The surface this nanobody covers is a patch of beta strands, edged by loops and the start of a helix, on a PilZ domain-containing protein from Bacillota. Leucine, isoleucine, valine and phenylalanine side chains lie across it, with a few glutamates and a serine among them.

The target sequence: MTEYKQKRHDFRSDSSYLFLFRKLGEGQATEAHEWHRSSTLNLSAGGAAIFAGNEKLAPGDFIEFQLVIPGGPVFGIAQVVRILDSGGPSDAVGISLVSVAPRDRDRIARIVLADGLENRHGKHKKHRTE

The starting nanobody: EVQLVESGGGLVQAGGSLGLSCSASGLDLSENLNGWYRQAPGKQREFVARIFANGTTNYADTVKGRFTISRDNAKNTVYLQMNSLKPEDTAVYYCSSLTVYLRSYWGQGTLVTVSS

Computed backbone of the complex, before any changes:
């Protein structure tokens, strides 16, 4: 076992997962806000990259989210930590998962690991779990 | 049953300090987003301060440097220390808790009056 962690060896899934979000505003907690539909560019137990769509997200912003993975949605709160160049039609942002139930964080970690093992052969779009 | 109970409100002179507490029962605050909001007469309820499960804090600009939010997970209690109070801080202060399942709970509020 090395004395130091290998650089950038976080388990990540490049599979795209449905990701719903809305800005956590400074207004009343009971305000109805539309959920914005997006997807993950990558996913780890502690964070993700997501498409921002038409939303103006900046580092330091907080979002409420729903991440749809096998076994049901994961709800939580994330903080935008950086703006990413997605190379696509909308900017991507990197987020840190700042509030997620521990069991759901574990669910994300297990799915990311499983996707990594299944994807080492190549790019398969089909869902393979269980 | 979930209850959030605020205490510590009262009358204080401008420049003074006051500490608010919010105790929870039926709800574990340690994983939630916990916050304080306030509503002055004739105004909409506004955000004051929040503390996330990981300990990150966030404040309204109007209170930065004067107010401090904290949480004691062992006592299941959230606090708001208010220093350098101004008459503009006069309001009913509400404790809130947003679960990781995005359900909100609110206390009934405690009145803070700051006299000039």
């Amino acid at each position: 076992m090395t004395e130091y962690k290998q650089k950038r060896h976080d388990f990540r899934s490049d599979s795209s997962y449905l990701f719903l979000f809305r800005k956590l505003g400074e207004g009343q907690a009971t305000e109805a806000h539309e959920w914005h539909r997006s997807s993950t560019l990558n996913l780890s137990a502690g964070g993700a990259a997501i498409f921002a769509g038409n939303e103006k997200l900046a580092p330091g912003d907080f979002i409420e989210f729903q991440l749809v993975i096998p076994g049901g949605p994961v709800f939580g709160i994330a903080q935008v930590v950086r703006i990413l160049d997605s190379g696509g039609p909308s900017d991507a942002v990197g987020i840190s998962l700042v509030s997620v139930a521990p069991r759901d964080r574990d669910r994300i970690a297990r799915i990311v690991l499983a996707d990594g093992l299944e994807n080492r052969h190549g790019k398969h779009k089909k869902h393979r779990t269980e | 049953e979930v209850q959030l109970v605020e205490s510590g409100g009262g009358l204080v002179q401008a420049g003074g300090s006051l500490g608010l507490s919010c105790s929870a029962s039926g709800l574990d605050l340690s994983e939630n987003l916990n916050g304080w909001y306030r509503q002055a007469p004739g105004k909409q309820r506004e955000f004051v301060a929040r503390i996330f499960a990981n300990g990150t804090t966030n404040y309204a600009d109007t209170v930065k440097g004067r107010f401090t939010i904290s949480r004691d997970n062992a006592k299941n209690t959230v606090y708001l220390q208010m220093n350098s109070l101004k008459p503009e801080d006069t309001a009913v202060y509400y404790c809130s808790s947003l679960t990781v399942y995005l359900r909100s709970y609110w206390g009934q509020g405690t009145l803070v009056t700051v006299s000039s």

Residues are numbered sequentially along each chain, without an antibody numbering scheme. Every structure here is a model, and computation rather than experiment decides whether a mutation strengthens binding, weakens it or leaves it alone. Each variant is made from the running best and compared with it, beginning with the starting nanobody.

The first variant pairs E31H in CDR1 with S104F in CDR3, and predicted binding is much weaker. The binder's E31 rests against target P102 in the helix, while its S104 has no steady partner. With histidine and a bulky phenylalanine in their places, the model cannot position the nanobody with confidence. Either mutation could be responsible.

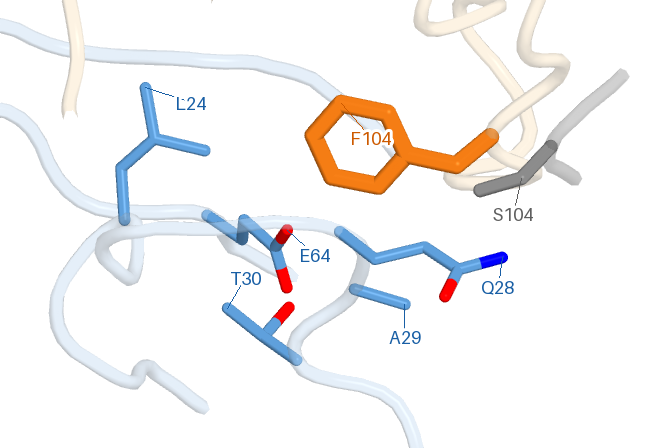
S104F near target L24, Q28 and E64, with the old side chain in gray, the new one in orange and target residues in blue. Here and below, any dashes link polar atoms that lie close in one sampled model; a bond that most other predictions lack is treated as absent in the text.

V100E, in CDR3, also makes predicted binding much weaker. The binder's V100 sits against the target's own V100 and A101, a small nonpolar stretch of loop. The glutamate version has no reliable pose, plausibly because a charge would have to shed water there with nothing to pair with.

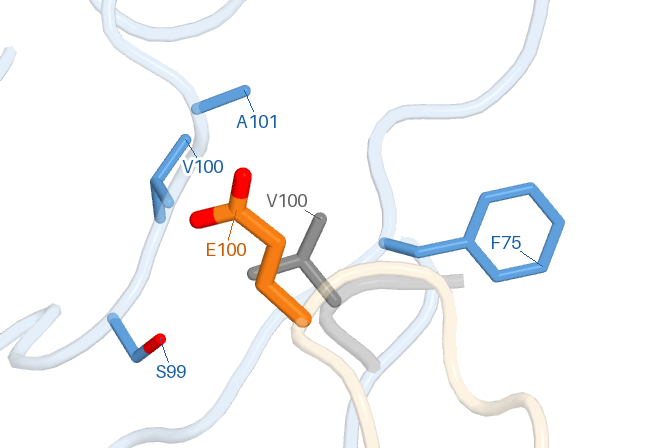
V100E beside target F75, S99, V100 and A101.

With F52G in CDR2 and Y101R in CDR3, predicted binding is weaker. The binder's F52 spreads its ring over target L24, F62, I77 and V98, and its Y101 hydrogen bonds to target R103. No convincing complex emerges. Glycine strips away the ring, and arginine puts a positive charge near another, so both mutations are suspects.

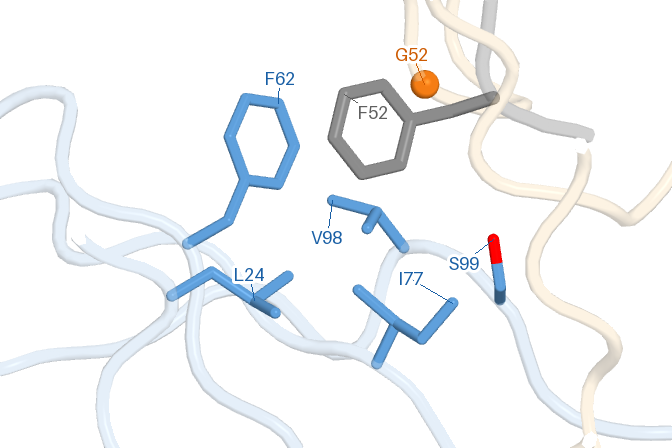
F52G with target L24, F62, I77 and V98.

Next come the CDR3 neighbors Y101F and L102P, which leave predicted binding much weaker. Phenylalanine lacks the hydroxyl that tyrosine can offer target R103. Proline replaces a leucine lying against target W35, E64 and F75, and also restricts the backbone. The pose becomes uncertain, and the two effects cannot be separated.

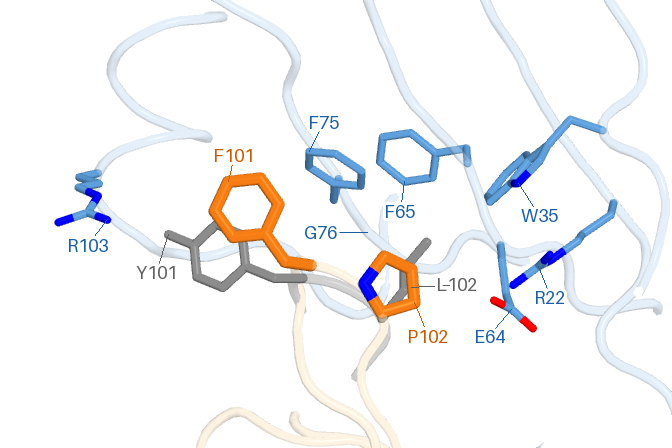
L102P and Y101F laid onto the earlier design's pose, near target W35, E64, F75 and R103.

The single CDR2 mutation R50M gives much weaker predicted binding. The binder's R50 leans on target L24 and hydrogen bonds to the backbone of target G25. Methionine keeps a long, greasy chain but cannot donate that bond, and the model finds no settled placement. Arginine's charged tip appears to matter beside this loop.

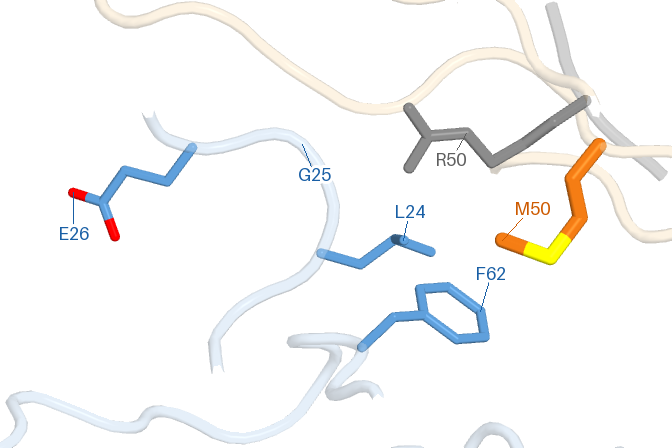
R50M next to target L24, G25, E26 and F62.

Combining A53G and N58Q, both in CDR2, makes predicted binding stronger. Where the binder's A53 simply touched target S99, the backbone of G53 hydrogen bonds to S99 and to the backbone of target V98. Losing the methyl group may let the loop come closer to this strand.

The binder's Q58 keeps the asparagine's contact with target F62 and reaches far enough to hydrogen bond to target E26. The backbone of binder E31 also gains a bond to target S99. Either mutation could account for the gain, and both are carried forward in the new running best.

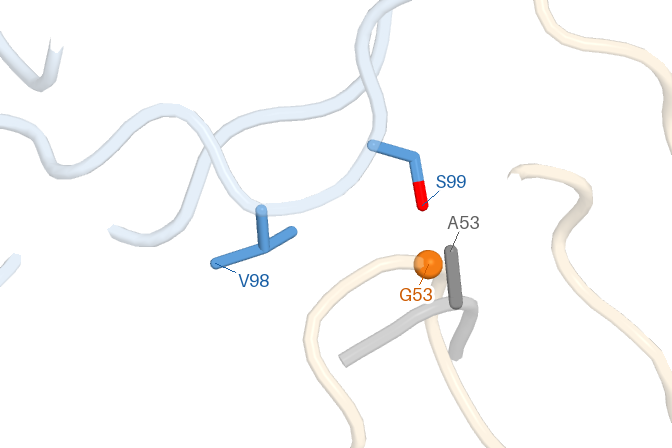
A53G alongside target V98 and S99.

L33I in CDR1 together with V100T in CDR3 leaves predicted binding much weaker. In the running best, binder L33 touches target I77, and binder V100 lies against target S99, V100 and A101. Both swaps look mild, yet no dependable pose results. Isoleucine moves a branch next to the backbone and threonine trades a methyl for a hydroxyl, and either might upset a close fit.

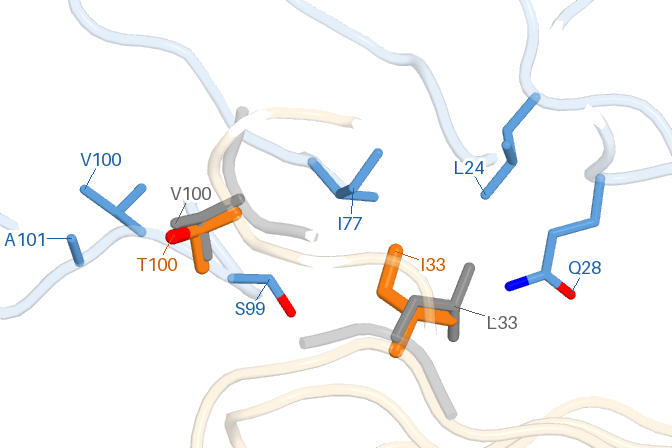
V100T and L33I with target L24, I77, S99, V100 and A101.

For F52I, predicted binding is weaker. The binder's isoleucine still meets target F62, I77 and V98, but misses L24, which the ring reached. Nearby, binder G53 loses its hydrogen bond to target S99, binder N54 loses its backbone bond to target V98, and binder E31 leaves target P102.

Some contacts form elsewhere, including a backbone bond between binder F47 and target E26, but apparently do not compensate. The broad ring seems both to cover the hydrophobic patch and to keep CDR2 aligned with the strand.

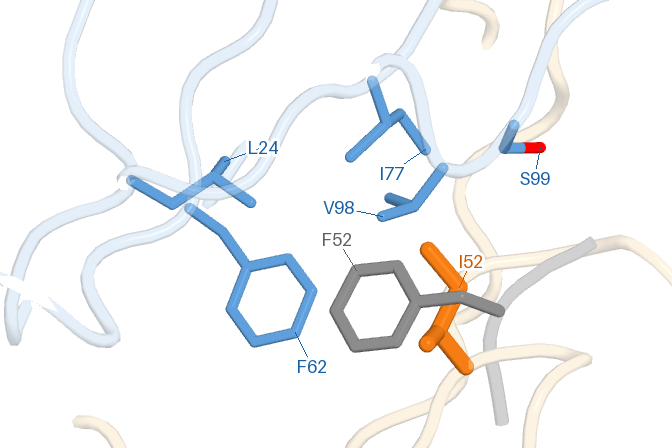
F52I against target L24, F62, I77 and V98.

Predicted binding is weaker when N54D in CDR2 is paired with Y101W in CDR3. The binder's N54 nestles against target V98 and shares a backbone hydrogen bond with it, while its Y101 now rests on target F75. The variant brings a charge to one site and a larger ring to the other, and its pose is too uncertain to show what either does.

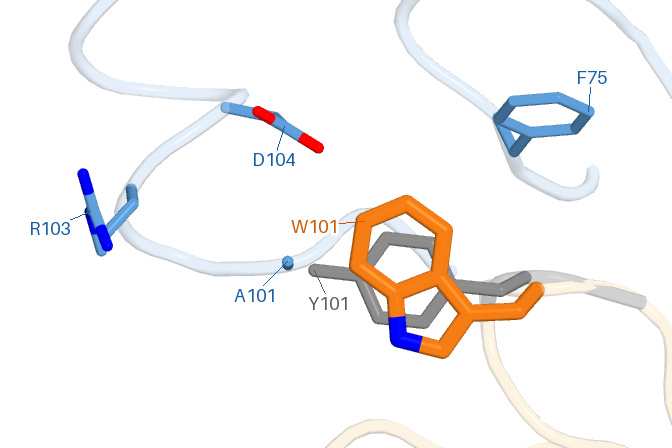
Y101W near target F75, A101, R103 and D104.

Tested alone, N54D makes predicted binding much weaker, again without a trustworthy pose. The aspartate is therefore enough to do damage, and the tryptophan may even have softened the previous loss. Aspartate has nearly asparagine's shape and could make the same backbone bond, so the likely problem is its negative charge beside the nonpolar target V98.

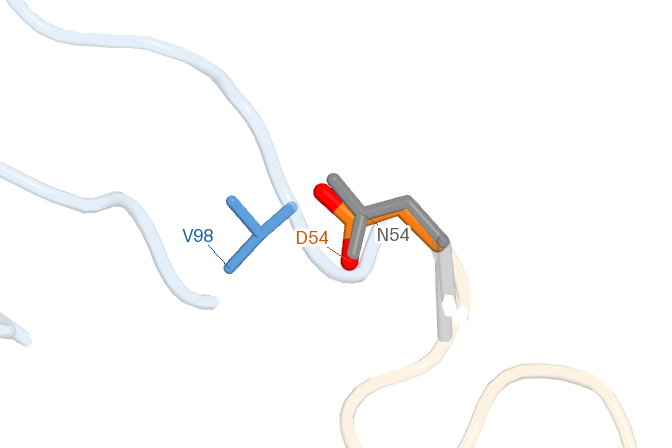
N54D laid onto the earlier design's pose, beside target V98.

Back in CDR1, E31Y yields stronger predicted binding. The binder's tyrosine does what the glutamate did, bonding to target S99 through its backbone and lying against target P102. Elsewhere, binder W106 picks up target Q28 and binder R50 slips off target L24. These contacts do not clearly explain the gain, though aromatic rings often stack well on proline. Y31 joins the running best.

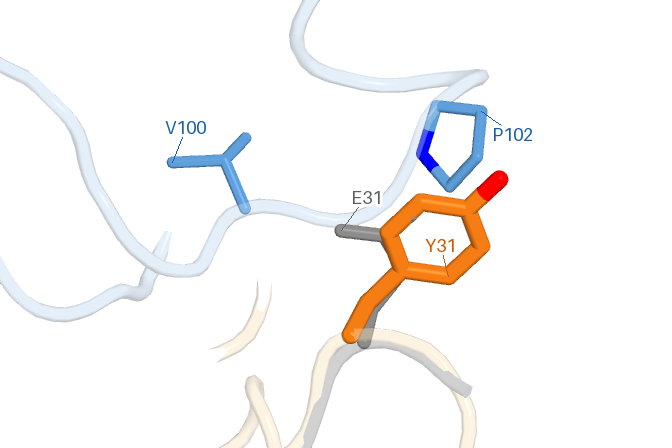
E31Y with target V100 and P102.

Shortening a CDR3 side chain with L102V results in much weaker predicted binding. The binder's leucine reaches target W35, E64 and F75, whereas the valine variant cannot be placed reliably. Valine is also hydrophobic, so the loss suggests that this site depends on leucine's length and shape.

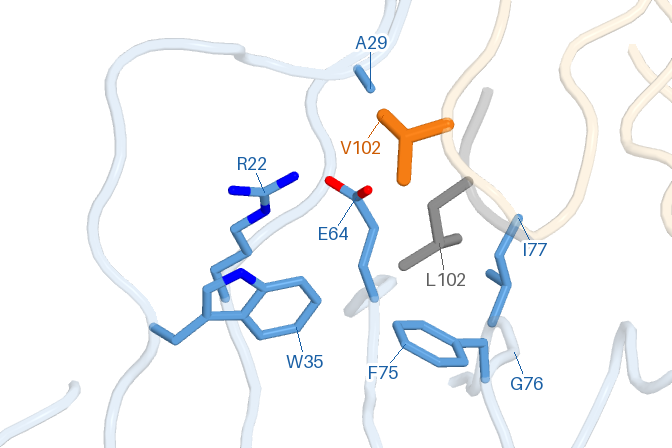
L102V among target W35, E64, F75 and I77.

Y31L weakens predicted binding. The binder's leucine only grazes target S99 and P102, where tyrosine had a backbone bond and steady packing. The loosening extends into CDR2, as binder F52 leaves target V98 and binder G53 loses its bonds to V98 and S99. Added contacts with target L24 and F62 do not appear to make up for this. Tyrosine's advantage probably involves its shape, beyond simply being uncharged.

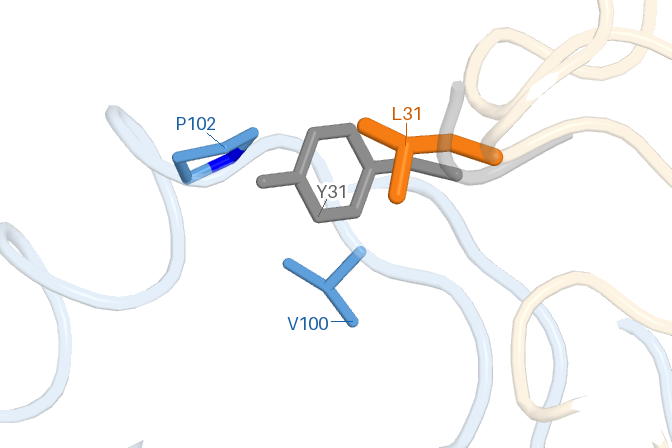
Y31L with target V100 and P102.

With L33D in CDR1, predicted binding is much weaker. The binder's L33 touches target I77, part of the same hydrophobic patch that binder F52 covers. The model offers no firm pose for the aspartate, which would presumably bring an unpaired charge into these oily surroundings.

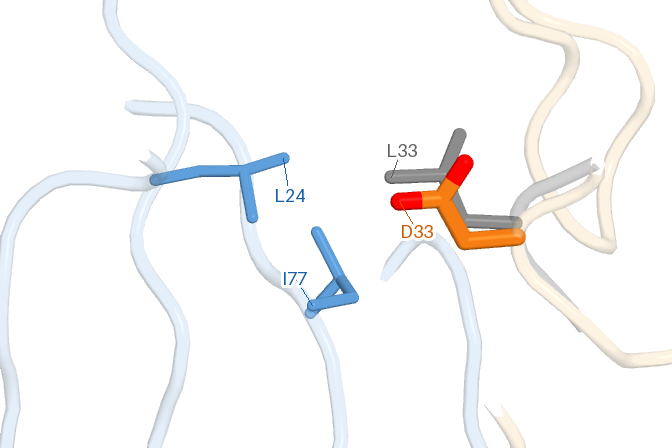
L33D facing target L24 and I77.

V100F in CDR3 produces much weaker predicted binding. The phenylalanine still touches target V100 and A101, but no longer S99. Its neighbors suffer too: binder L98 comes off target I77, and binder L102 comes off target F75. The ring seems too large for the space and may push CDR3 out of position. Valine's combination of small size and nonpolar character would explain why glutamate and phenylalanine both fare badly.

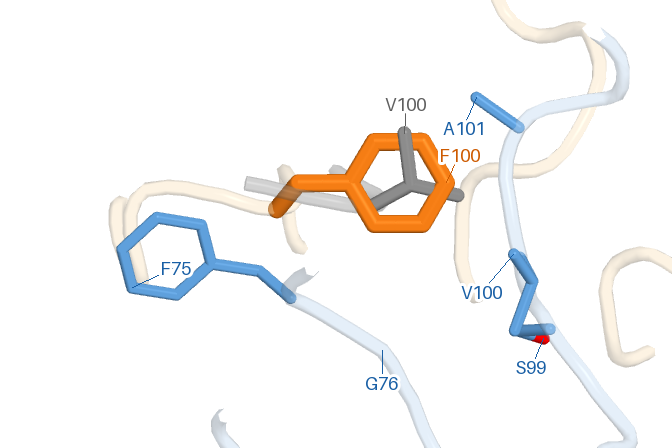
V100F beside target F75, S99, V100 and A101.

The pairing of G53T in CDR2 and Y101F in CDR3 gives much weaker predicted binding and no clear pose. The binder's G53 bonds through its backbone to target V98 and S99, an approach that a branched threonine could obstruct. Phenylalanine keeps a ring like the one binder Y101 lays on target F75, minus the hydroxyl. Threonine is a natural suspect, but the earlier variant containing Y101F also lost ground, so the cause stays open.

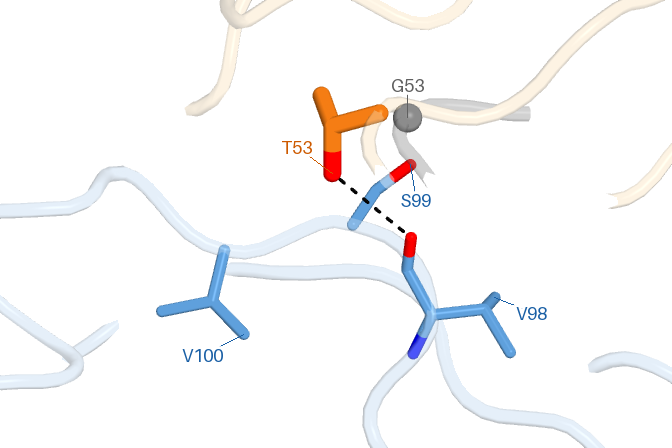
G53T alongside target V98, S99 and V100.

L33A, in CDR1, makes predicted binding much stronger. The binder's leucine pressed on target I77, while alanine only brushes I77 and S99. Other binder residues close in: R50 and L98 meet target L24, and T56 meets target F62. In exchange, binder Y37 and R50 give up hydrogen bonds to the backbone of target E26 and G25, respectively, and binder W106 leaves target Q28.

One reading is that leucine was too bulky, and trimming it lets the surrounding residues settle onto the hydrophobic patch. That fits the other results here, since isoleucine keeps the bulk and aspartate adds a charge. The gain despite losing R50's bond also suggests that this bond alone does not explain the arginine's value. A33 is kept.

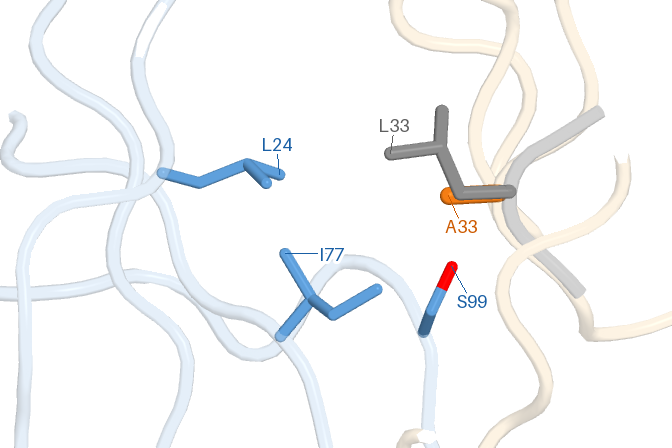
L33A with target L24, I77 and S99.

That variant is the best design overall. It carries E31Y, L33A, A53G and N58Q, has a confidently modelled interface, and is predicted to bind much more strongly than the starting nanobody.

The final sequence: EVQLVESGGGLVQAGGSLGLSCSASGLDLSYNANGWYRQAPGKQREFVARIFGNGTTQYADTVKGRFTISRDNAKNTVYLQMNSLKPEDTAVYYCSSLTVYLRSYWGQGTLVTVSS

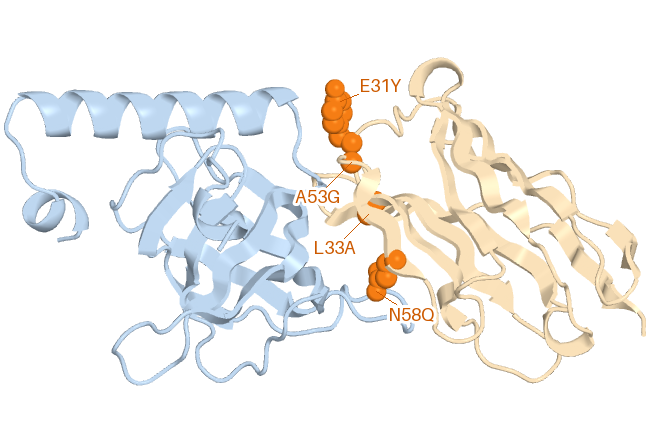
The whole final complex, with the target in pale blue, the binder in pale orange and the side chains that differ from the start as orange spheres.

For this target, the predictions favor a binder that covers the hydrophobic patch of L24, F62, I77 and V98 without crowding it. On the nanobody, that means an aromatic ring at position 52, supported by R50, T56, Q58 and L98, with a small, nonpolar alanine at 33. Along the target strand at V98 and S99, the favored design makes backbone hydrogen bonds from glycine at 53 and neutral asparagine at 54, and from position 31, where tyrosine also lies against target P102. The benefits of binder G53 and Q58 are established only as a pair.

In CDR3, the predictions favor a compact valine at binder position 100 against the target's S99 to A101, and a full-length leucine at 102 against target W35, E64 and F75. Binder Y101 also rests on target F75, though it is never changed on its own. The things to avoid in the binder are negative charge at 33, 54 or 100, a large ring at 100, smaller side chains at 52 or 102, leucine in place of tyrosine at 31, and methionine in place of arginine at 50.